The binder covers a largely nonpolar surface of a thioredoxin from the TACK group of archaea, made up of the helix beside the active-site cysteines and the neighbouring loops. It is a nanobody, numbered here sequentially along its chain rather than by an antibody scheme. All structures and outcomes are computed, not measured, with each effect judged by comparing modelled interfaces.

Target sequence: MNPDEVGELVRNRDYVVLDCWAPWCAPCHVLGAMLRDLAPKYPEITFARINVQRYPEFQERMEIFGLPTLLAWRKGKLVLRMPGVPDWRTLRSTLDDLVTGE

Starting nanobody: QVQLVESGGSLVQPGGSLRLSCAASGRTSSIALMGWFRQAPGKEREFVAAIFLSDGSTNYADSAKGRFTLSRDNTKNTVYLQMNSLKPDDTAVYYCAALLFNPRYGPGFDNMYWGQGTQVTVSS

The two are predicted to dock like this:
Amino acid sequence: MNPDEVGELVRNRDYVVLDCWAPWCAPCHVLGAMLRDLAPKYPEITFARINVQRYPEFQERMEIFGLPTLLAWRKGKLVLRMPGVPDWRTLRSTLDDLVTGE
Amino acid sequence: QVQLVESGGSLVQPGGSLRLSCAASGRTSSIALMGWFRQAPGKEREFVAAIFLSDGSTNYADSAKGRFTLSRDNTKNTVYLQMNSLKPDDTAVYYCAALLFNPRYGPGFDNMYWGQGTQVTVSS
Repeated sequence: MNPDEVGELVRNRDYVVLDCWAPWCAPCHVLGAMLRDLAPKYPEITFARINVQRYPEFQERMEIFGLPTLLAWRKGKLVLRMPGVPDWRTLRSTLDDLVTGE
Repeated sequence: QVQLVESGGSLVQPGGSLRLSCAASGRTSSIALMGWFRQAPGKEREFVAAIFLSDGSTNYADSAKGRFTLSRDNTKNTVYLQMNSLKPDDTAVYYCAALLFNPRYGPGFDNMYWGQGTQVTVSS
């Protein structure tokens, strides 16, 4: 996705989870696979990916200092910035909190 | 400092099976995740499978699901990749990888260690 498409999702969807990655980033592919496996269990969440190597101005503006970084919005508000690859239990509880939170 | 030693790569016919092993040594207490990547000639290195050492949970690339099984031996800091129903497209150098815990940011790119690789060839 490009940054304009991300903005549209954030404005129009209740829950957006964005996987910020780059092709050279081996741990990014682990997180990507984990999210792909979990996505069917969270139909409320719009899952998207952005290749920040293609969009360095987006990476800079969003203050993404390490990869992978997971960003999440609830009703247009950024509520999560999580660098690194969490274990499966942590990732599941993070997504549960996103859809049940305030 | 972590050292990873792969073994088990071989030539096999389509439909065959192989079991790859990766033994970790050195300062293994910092390892958060171990897994396998592969690289075919002329292609980028791609993810195959990973296991978190904290809870034993596993993840697989789409190309591996249903055919490959990742497991571990807790007593030896060793992970295994059981590869069944092998196809010519599975031909690659298979690399063991360890992702070390970064106390500030968790597992990250700069904490990745690689083995020397083991060749798997699936030839009709």

At the outset, the binder's framework residues Phe37, Phe47 and Trp114 lie along the target helix at Ala26, Val30 and Ala33. CDR2 reaches target Met34 and the stretch from Val85 to Trp88, while CDR3 meets Ala26, Pro27 and Val85. Each step alters the baseline, the best design so far, and its swaps are kept only if they improve on it.

## Step 1: F52I

F52I, in CDR2, gives a poorer predicted binder. The original ring rests against target Met34, Val85, Pro86 and Asp87, whereas the isoleucine variant cannot be placed reliably. A shorter, branched side chain probably cannot cover the same broad patch.

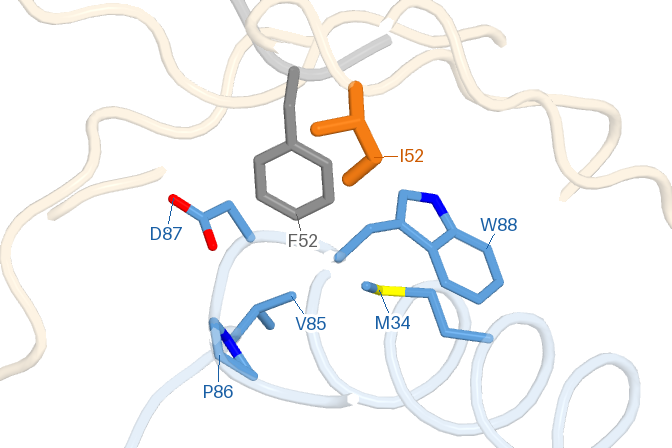
F52I beside target Met34 and Val85 to Trp88, with the old side chain gray, the new one orange and the target's residues blue. The close-ups each come from a single predicted structure, whose polar contacts are dashed; a bond that most other predictions lack is treated as absent in the text.

## Step 2: D110Q

With D110Q, in CDR3, predicted affinity rises sharply, and this becomes the baseline. Neither side chain holds a lasting contact with the target, so the effect appears indirect. Binder Pro107 now meets target Gly84, Phe109 forms a backbone hydrogen bond with target Leu67, and binder Asp55 no longer sits near the like charge of target Asp87. Removing a charge may let CDR3 settle differently.

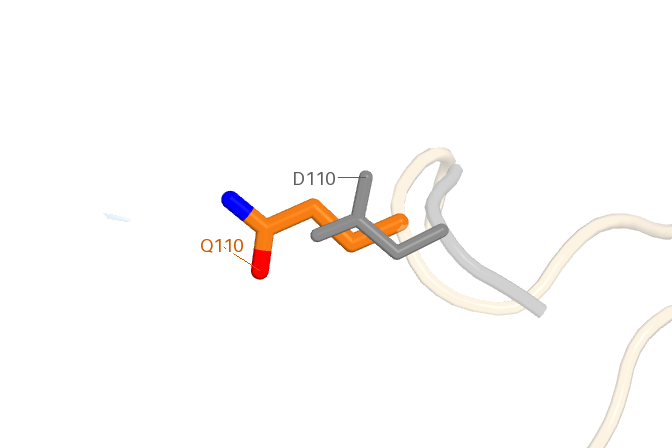
D110Q, with no target residue near enough to draw.

## Step 3: Y105G

Y105G, in CDR3, makes predicted binding much weaker. The tyrosine only grazes target Phe65, Pro83 and Gly84, yet with glycine, binder Pro107 loses its hold on Gly84 and Val85, and binder Asn59 its hydrogen bond to Val30. The ring may support a loop shape that flexible glycine cannot maintain.

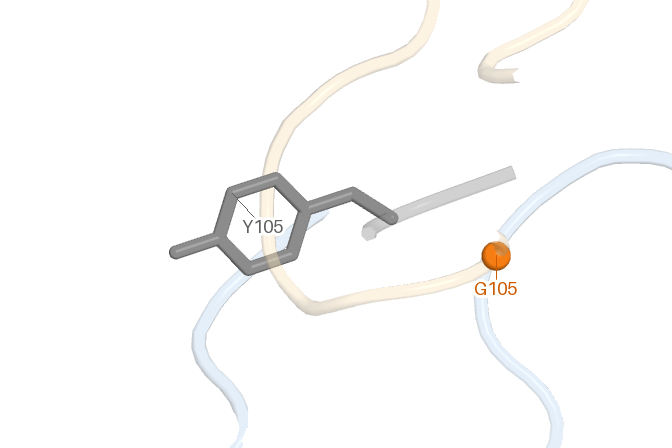
Y105G, with the old binder laid onto the new pose and no target residue within drawing range.

## Step 4: N59D

The CDR2 swap N59D underperforms badly in silico, leaving no dependable pose. Asn59 donates a hydrogen bond to the backbone of target Val30 and nestles against Ala33, Met34 and Trp88. Aspartate has a similar shape but lacks the donor, and would bring negative charge near target Asp37. Either could explain the loss.

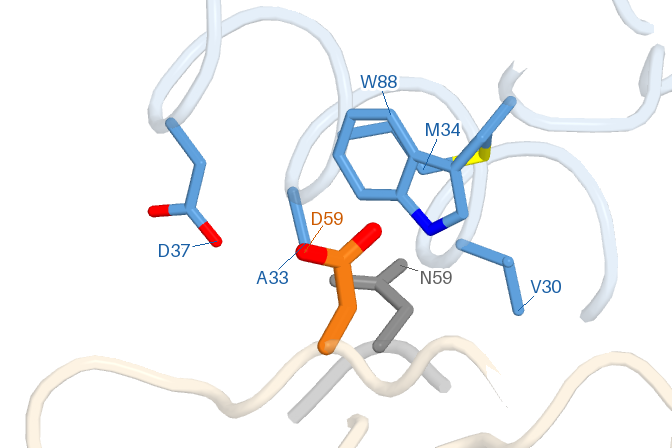
N59D among target Val30, Ala33, Met34, Asp37 and Trp88.

## Step 5: N59Y, P107T, G108F

Combining N59Y in CDR2 with P107T and G108F in CDR3 gives a design far inferior by the score. Tyr59 still touches target Met34 and Trp88 but lacks the bond to Val30. Thr107 and Phe108 make no lasting contact, so the backbone bond to target Val85 goes too. Both loops lose an anchor, and no single swap can be blamed.

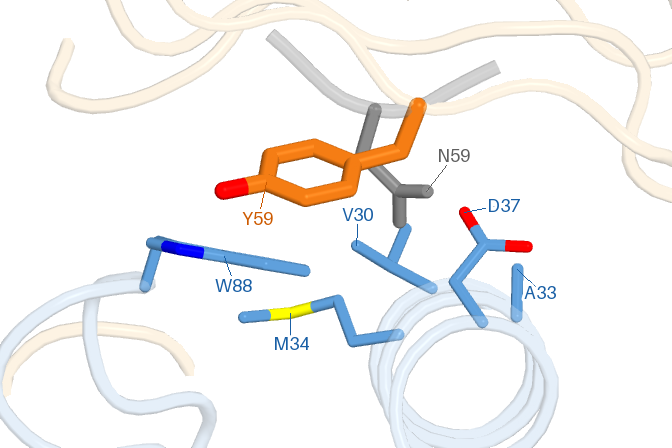
N59Y with target Val30, Ala33, Met34, Asp37 and Trp88.

## Step 6: S57A

Predicted affinity falls steeply with S57A, in CDR2. Alanine leans on target Trp88 as serine does, and the only contact lost is a distant one, between binder Pro107 and target Gly84. The contacts do not explain so large a drop.

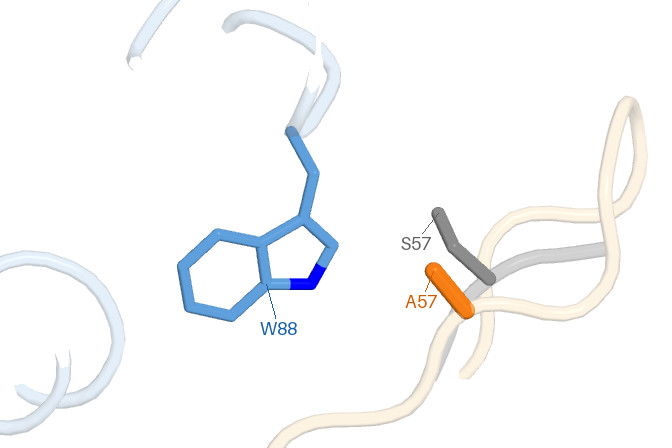
S57A next to target Trp88.

## Step 7: Y105R, F109M, M112D

The CDR3 swaps Y105R, F109M and M112D yield a much poorer predicted binder with no reliable placement. In the baseline, Tyr105 skims target Phe65, Phe109 lies against Trp24, Cys25, Pro27 and Leu67, and Met112 covers Ala26 and Pro27. New charges beside these nonpolar surfaces may be costly, but the swaps cannot be separated.

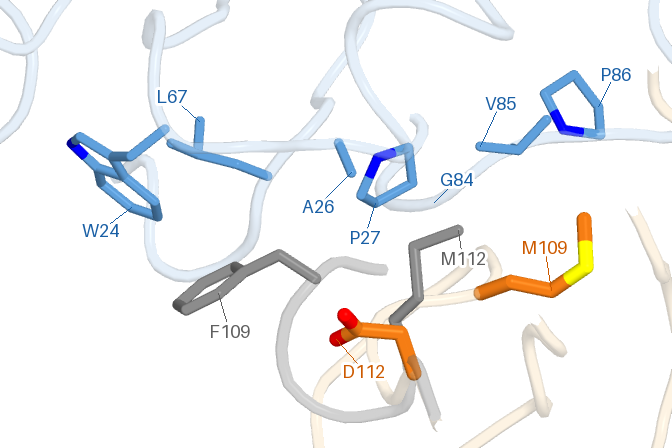
F109M and M112D laid onto the earlier pose, near target Trp24, Ala26, Pro27 and Leu67.

## Step 8: A32W

A32W, in CDR1, outperforms the baseline in silico and replaces it. Alanine makes no steady contact, but tryptophan reaches target Pro86 and Asp87 and hydrogen-bonds to the backbone of Val85. An indole likely suits this exposed loop because it offers both a flat face and an NH donor.

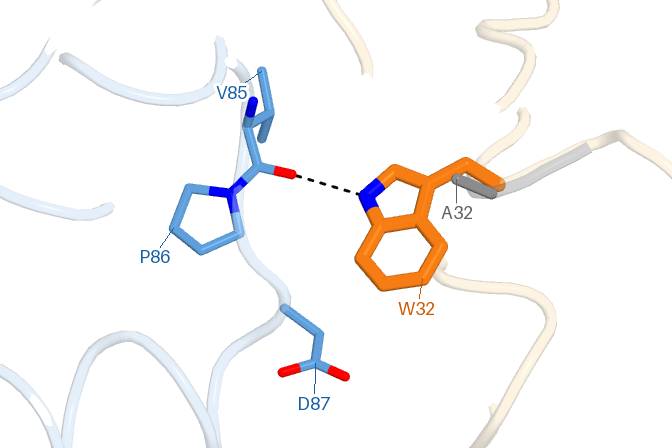
A32W beside target Val85, Pro86 and Asp87.

## Step 9: L33V, S54T, G108P

With L33V, S54T and G108P, one in each CDR, predicted binding is far weaker and the pose uncertain. The original residues touch only lightly: Leu33 at target Val30 and Val85, Ser54 at Asp87, and Gly108 around Leu67 and Gly84. Each replacement restricts the backbone more, which could distort the loops, though the culprit is unknown.

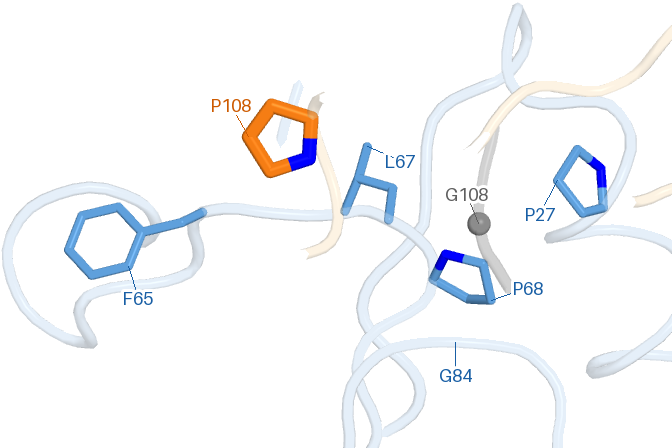
G108P laid onto the earlier pose, near target Pro27, Phe65, Leu67, Pro68 and Gly84.

## Step 10: F52L

F52L lowers predicted affinity greatly, and the variant finds no trustworthy pose. Binder Phe52 now spans target Met34 and Val85 to Trp88. Leucine is greasy but lacks a flat ring, so, as with isoleucine, hydrophobicity alone seems insufficient.

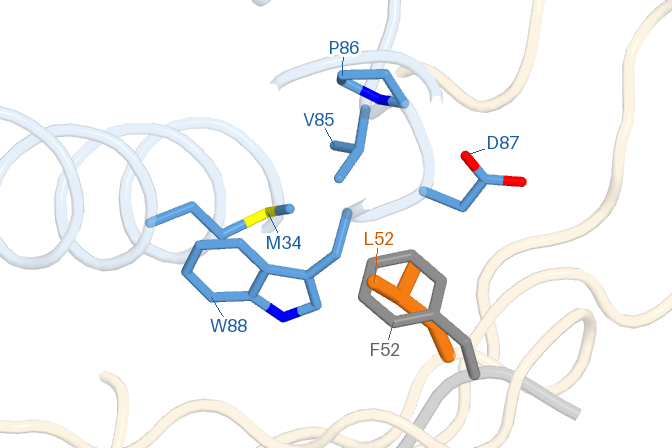
F52L facing target Met34 and Val85 to Trp88.

## Step 11: F52Y

F52Y is also a far poorer predicted binder, again without a settled pose. Tyrosine keeps the ring but adds a hydroxyl, which may find neither room nor a partner between target Met34 and the Val85 loop. The site appears to select for size and polarity as well as shape.

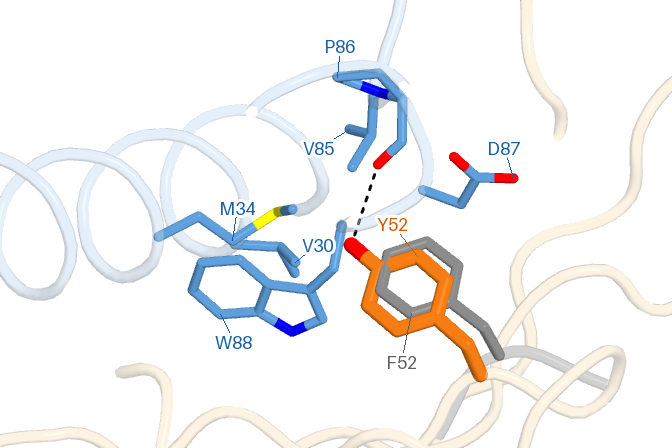
F52Y amid target Val30, Met34 and Val85 to Trp88.

## Step 12: F109E

F109E, in CDR3, leaves predicted affinity about level, so the baseline stands. Glutamate gives up side-chain packing with target Leu67 but retains the backbone bond to it, along with contacts to Trp24, Cys25 and Pro27. This position seems to work mainly through its backbone.

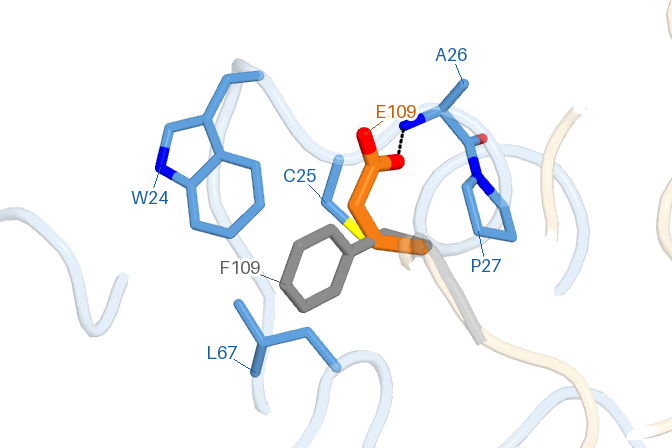
F109E alongside target Trp24 to Pro27 and Leu67.

## Step 13: S57P

By the score, S57P is markedly inferior. Proline presses on target Trp88, which serine only brushes in this baseline, and binder Asp55, Asn59 and Tyr60 gain polar links to target Arg89, Asp37 and Arg36, respectively. However, binder Trp32 loses Val85 and Pro86, and Phe52 loses Val85. The binder apparently shifts, trading central contacts for less useful ones at the rim.

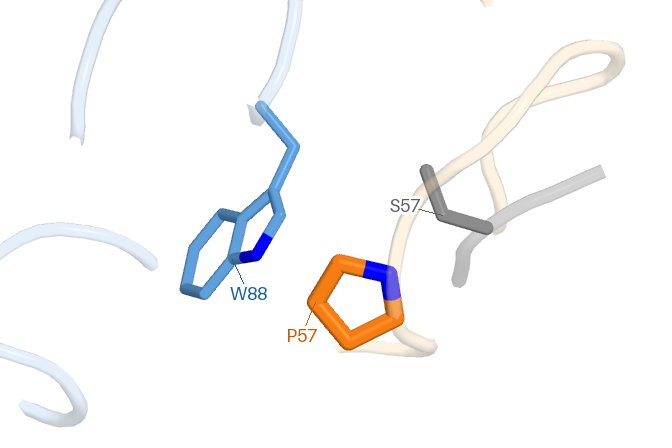
S57P against target Trp88.

## Step 14: G106M

Predicted binding is weaker with G106M, in CDR3. Glycine sits lightly by target Pro83 and Gly84, while methionine makes no lasting contact. Binder Pro103 and Gln110 pick up contacts with Gly84 and Val85, but the backbone bonds from Pro107 to Val85 and from Phe109 to Leu67 vanish. The loop may need glycine's flexibility to align them.

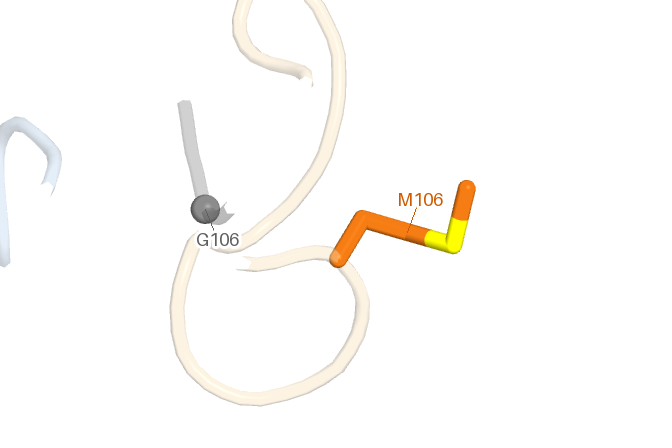
G106M, with the old binder laid onto the new pose and no target residue close enough to show.

## Step 15: L33Q, Y105F, F109L

L33Q in CDR1, with Y105F and F109L in CDR3, underperforms heavily in silico and cannot be positioned with confidence. Leu33 ordinarily skims target Val30 and Val85, and Tyr105 skims Pro83 and Gly84. Since position 109 tolerates glutamate against the Trp24 patch, suspicion leans toward the polar Gln33 or the lost hydroxyl at 105, though neither is tested alone.

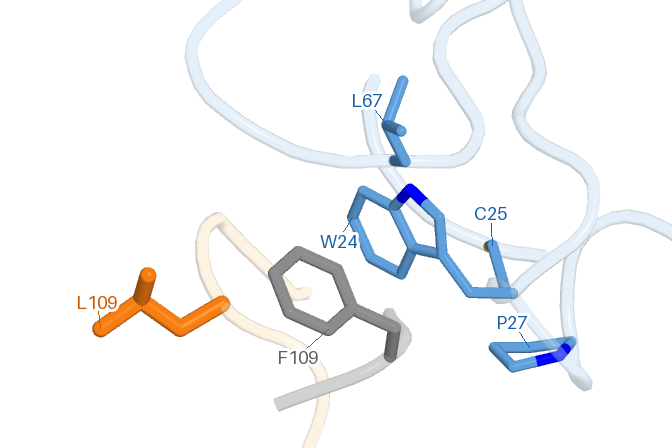
F109L laid onto the earlier pose, by target Trp24, Cys25, Pro27 and Leu67.

## Step 16: L53W, G56D, F109A

L53W and G56D in CDR2, together with F109A, make a better predicted binder, and all are carried into the new baseline. Positions 53 and 56 have no steady target contact before or after, but nearby Ser54 gains a hydrogen bond to target Asp87. Ala109, like glutamate, keeps the backbone bond to Leu67 and the contacts with Trp24, Cys25 and Pro27. A subtle reshaping of CDR2 is plausible, but the credit belongs to the set.

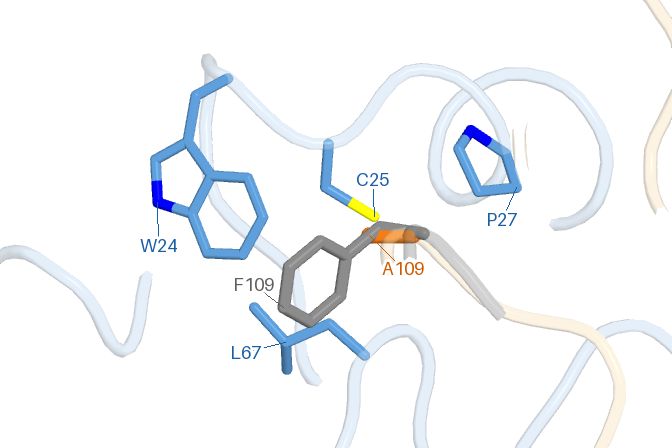
F109A near target Trp24, Cys25, Pro27 and Leu67.

## Step 17: W32H, A50Y, G108L

Predicted affinity drops far with W32H, A50Y and G108L, one in each CDR. His32 keeps the bond to target Val85 but loses Pro86. Tyr50 presses on target Val30 while binder Phe47 leaves it, and Leu108 meets Gly66, Leu67 and Pro83. Binder Asn59 gains a bond to Asp37, but those from Ser54 to Asp87 and from Thr58 to Trp88 disappear. The added bulk may push the binder out of register.

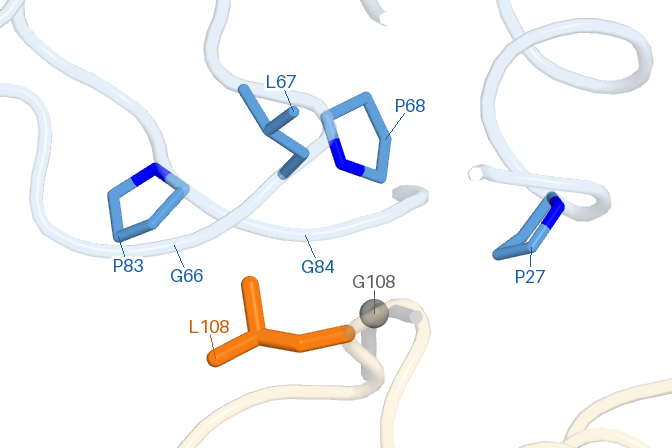
G108L among target Pro27, Gly66 to Pro68, Pro83 and Gly84.

## Step 18: F52L

Tried on the current baseline, F52L again makes predicted binding much weaker. Of phenylalanine's partners, leucine retains only target Asp87. Binder Ala50 and Ser57 gain contacts with Val30 and Trp88, but Ser54, Thr58 and Asn59 lose their hydrogen bonds to the target. The ring therefore seems to seat CDR2 as a whole.

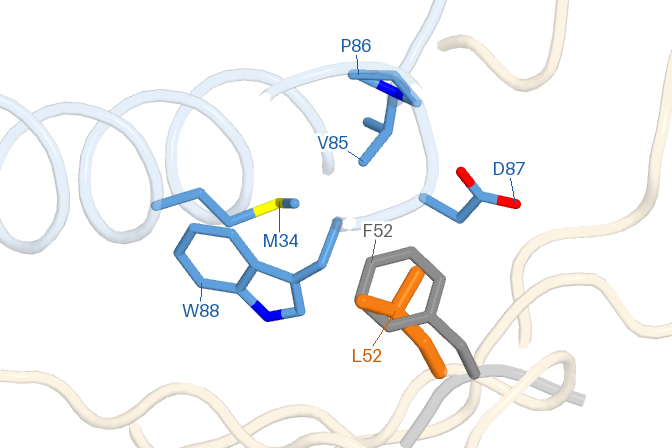
F52L beside target Met34 and Val85 to Trp88.

## What the target asks of a binder

The best design is that of step 16, carrying A32W, L53W, G56D, F109A and D110Q. It is a far better predicted binder than the start, with a confidently modelled interface.

Final nanobody: QVQLVESGGSLVQPGGSLRLSCAASGRTSSIWLMGWFRQAPGKEREFVAAIFWSDDSTNYADSAKGRFTLSRDNTKNTVYLQMNSLKPDDTAVYYCAALLFNPRYGPGAQNMYWGQGTQVTVSS

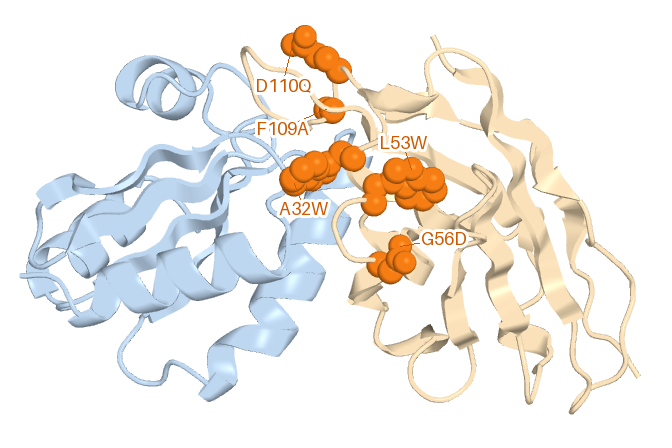
The final complex, with the target pale blue, the binder pale orange and the side chains that differ from the start as orange spheres.

The predictions favor aromatic cover for the target's Val85 to Trp88 stretch: phenylalanine at binder position 52 and tryptophan at 32. In CDR2, they favor asparagine at 59 to bond with target Val30, and serine at 57, with Ser54 and the Thr58 backbone engaging Asp87 and Trp88. Binder Phe37, Phe47, Leu99, Met112 and Trp114 supply nonpolar cover along the target helix, though none is tested alone.

In CDR3, the predictions favor a shape that preserves the backbone bonds from position 107 to target Val85 and from 109 to Leu67. That means keeping Tyr105 and Gly106, probably Pro107 and Gly108 too, and choosing neutral glutamine over aspartate at 110, while 109 needs no ring. They argue against aliphatic residues or tyrosine at 52, negative charge at 59, alanine or proline at 57, and new contacts that cost the central ones.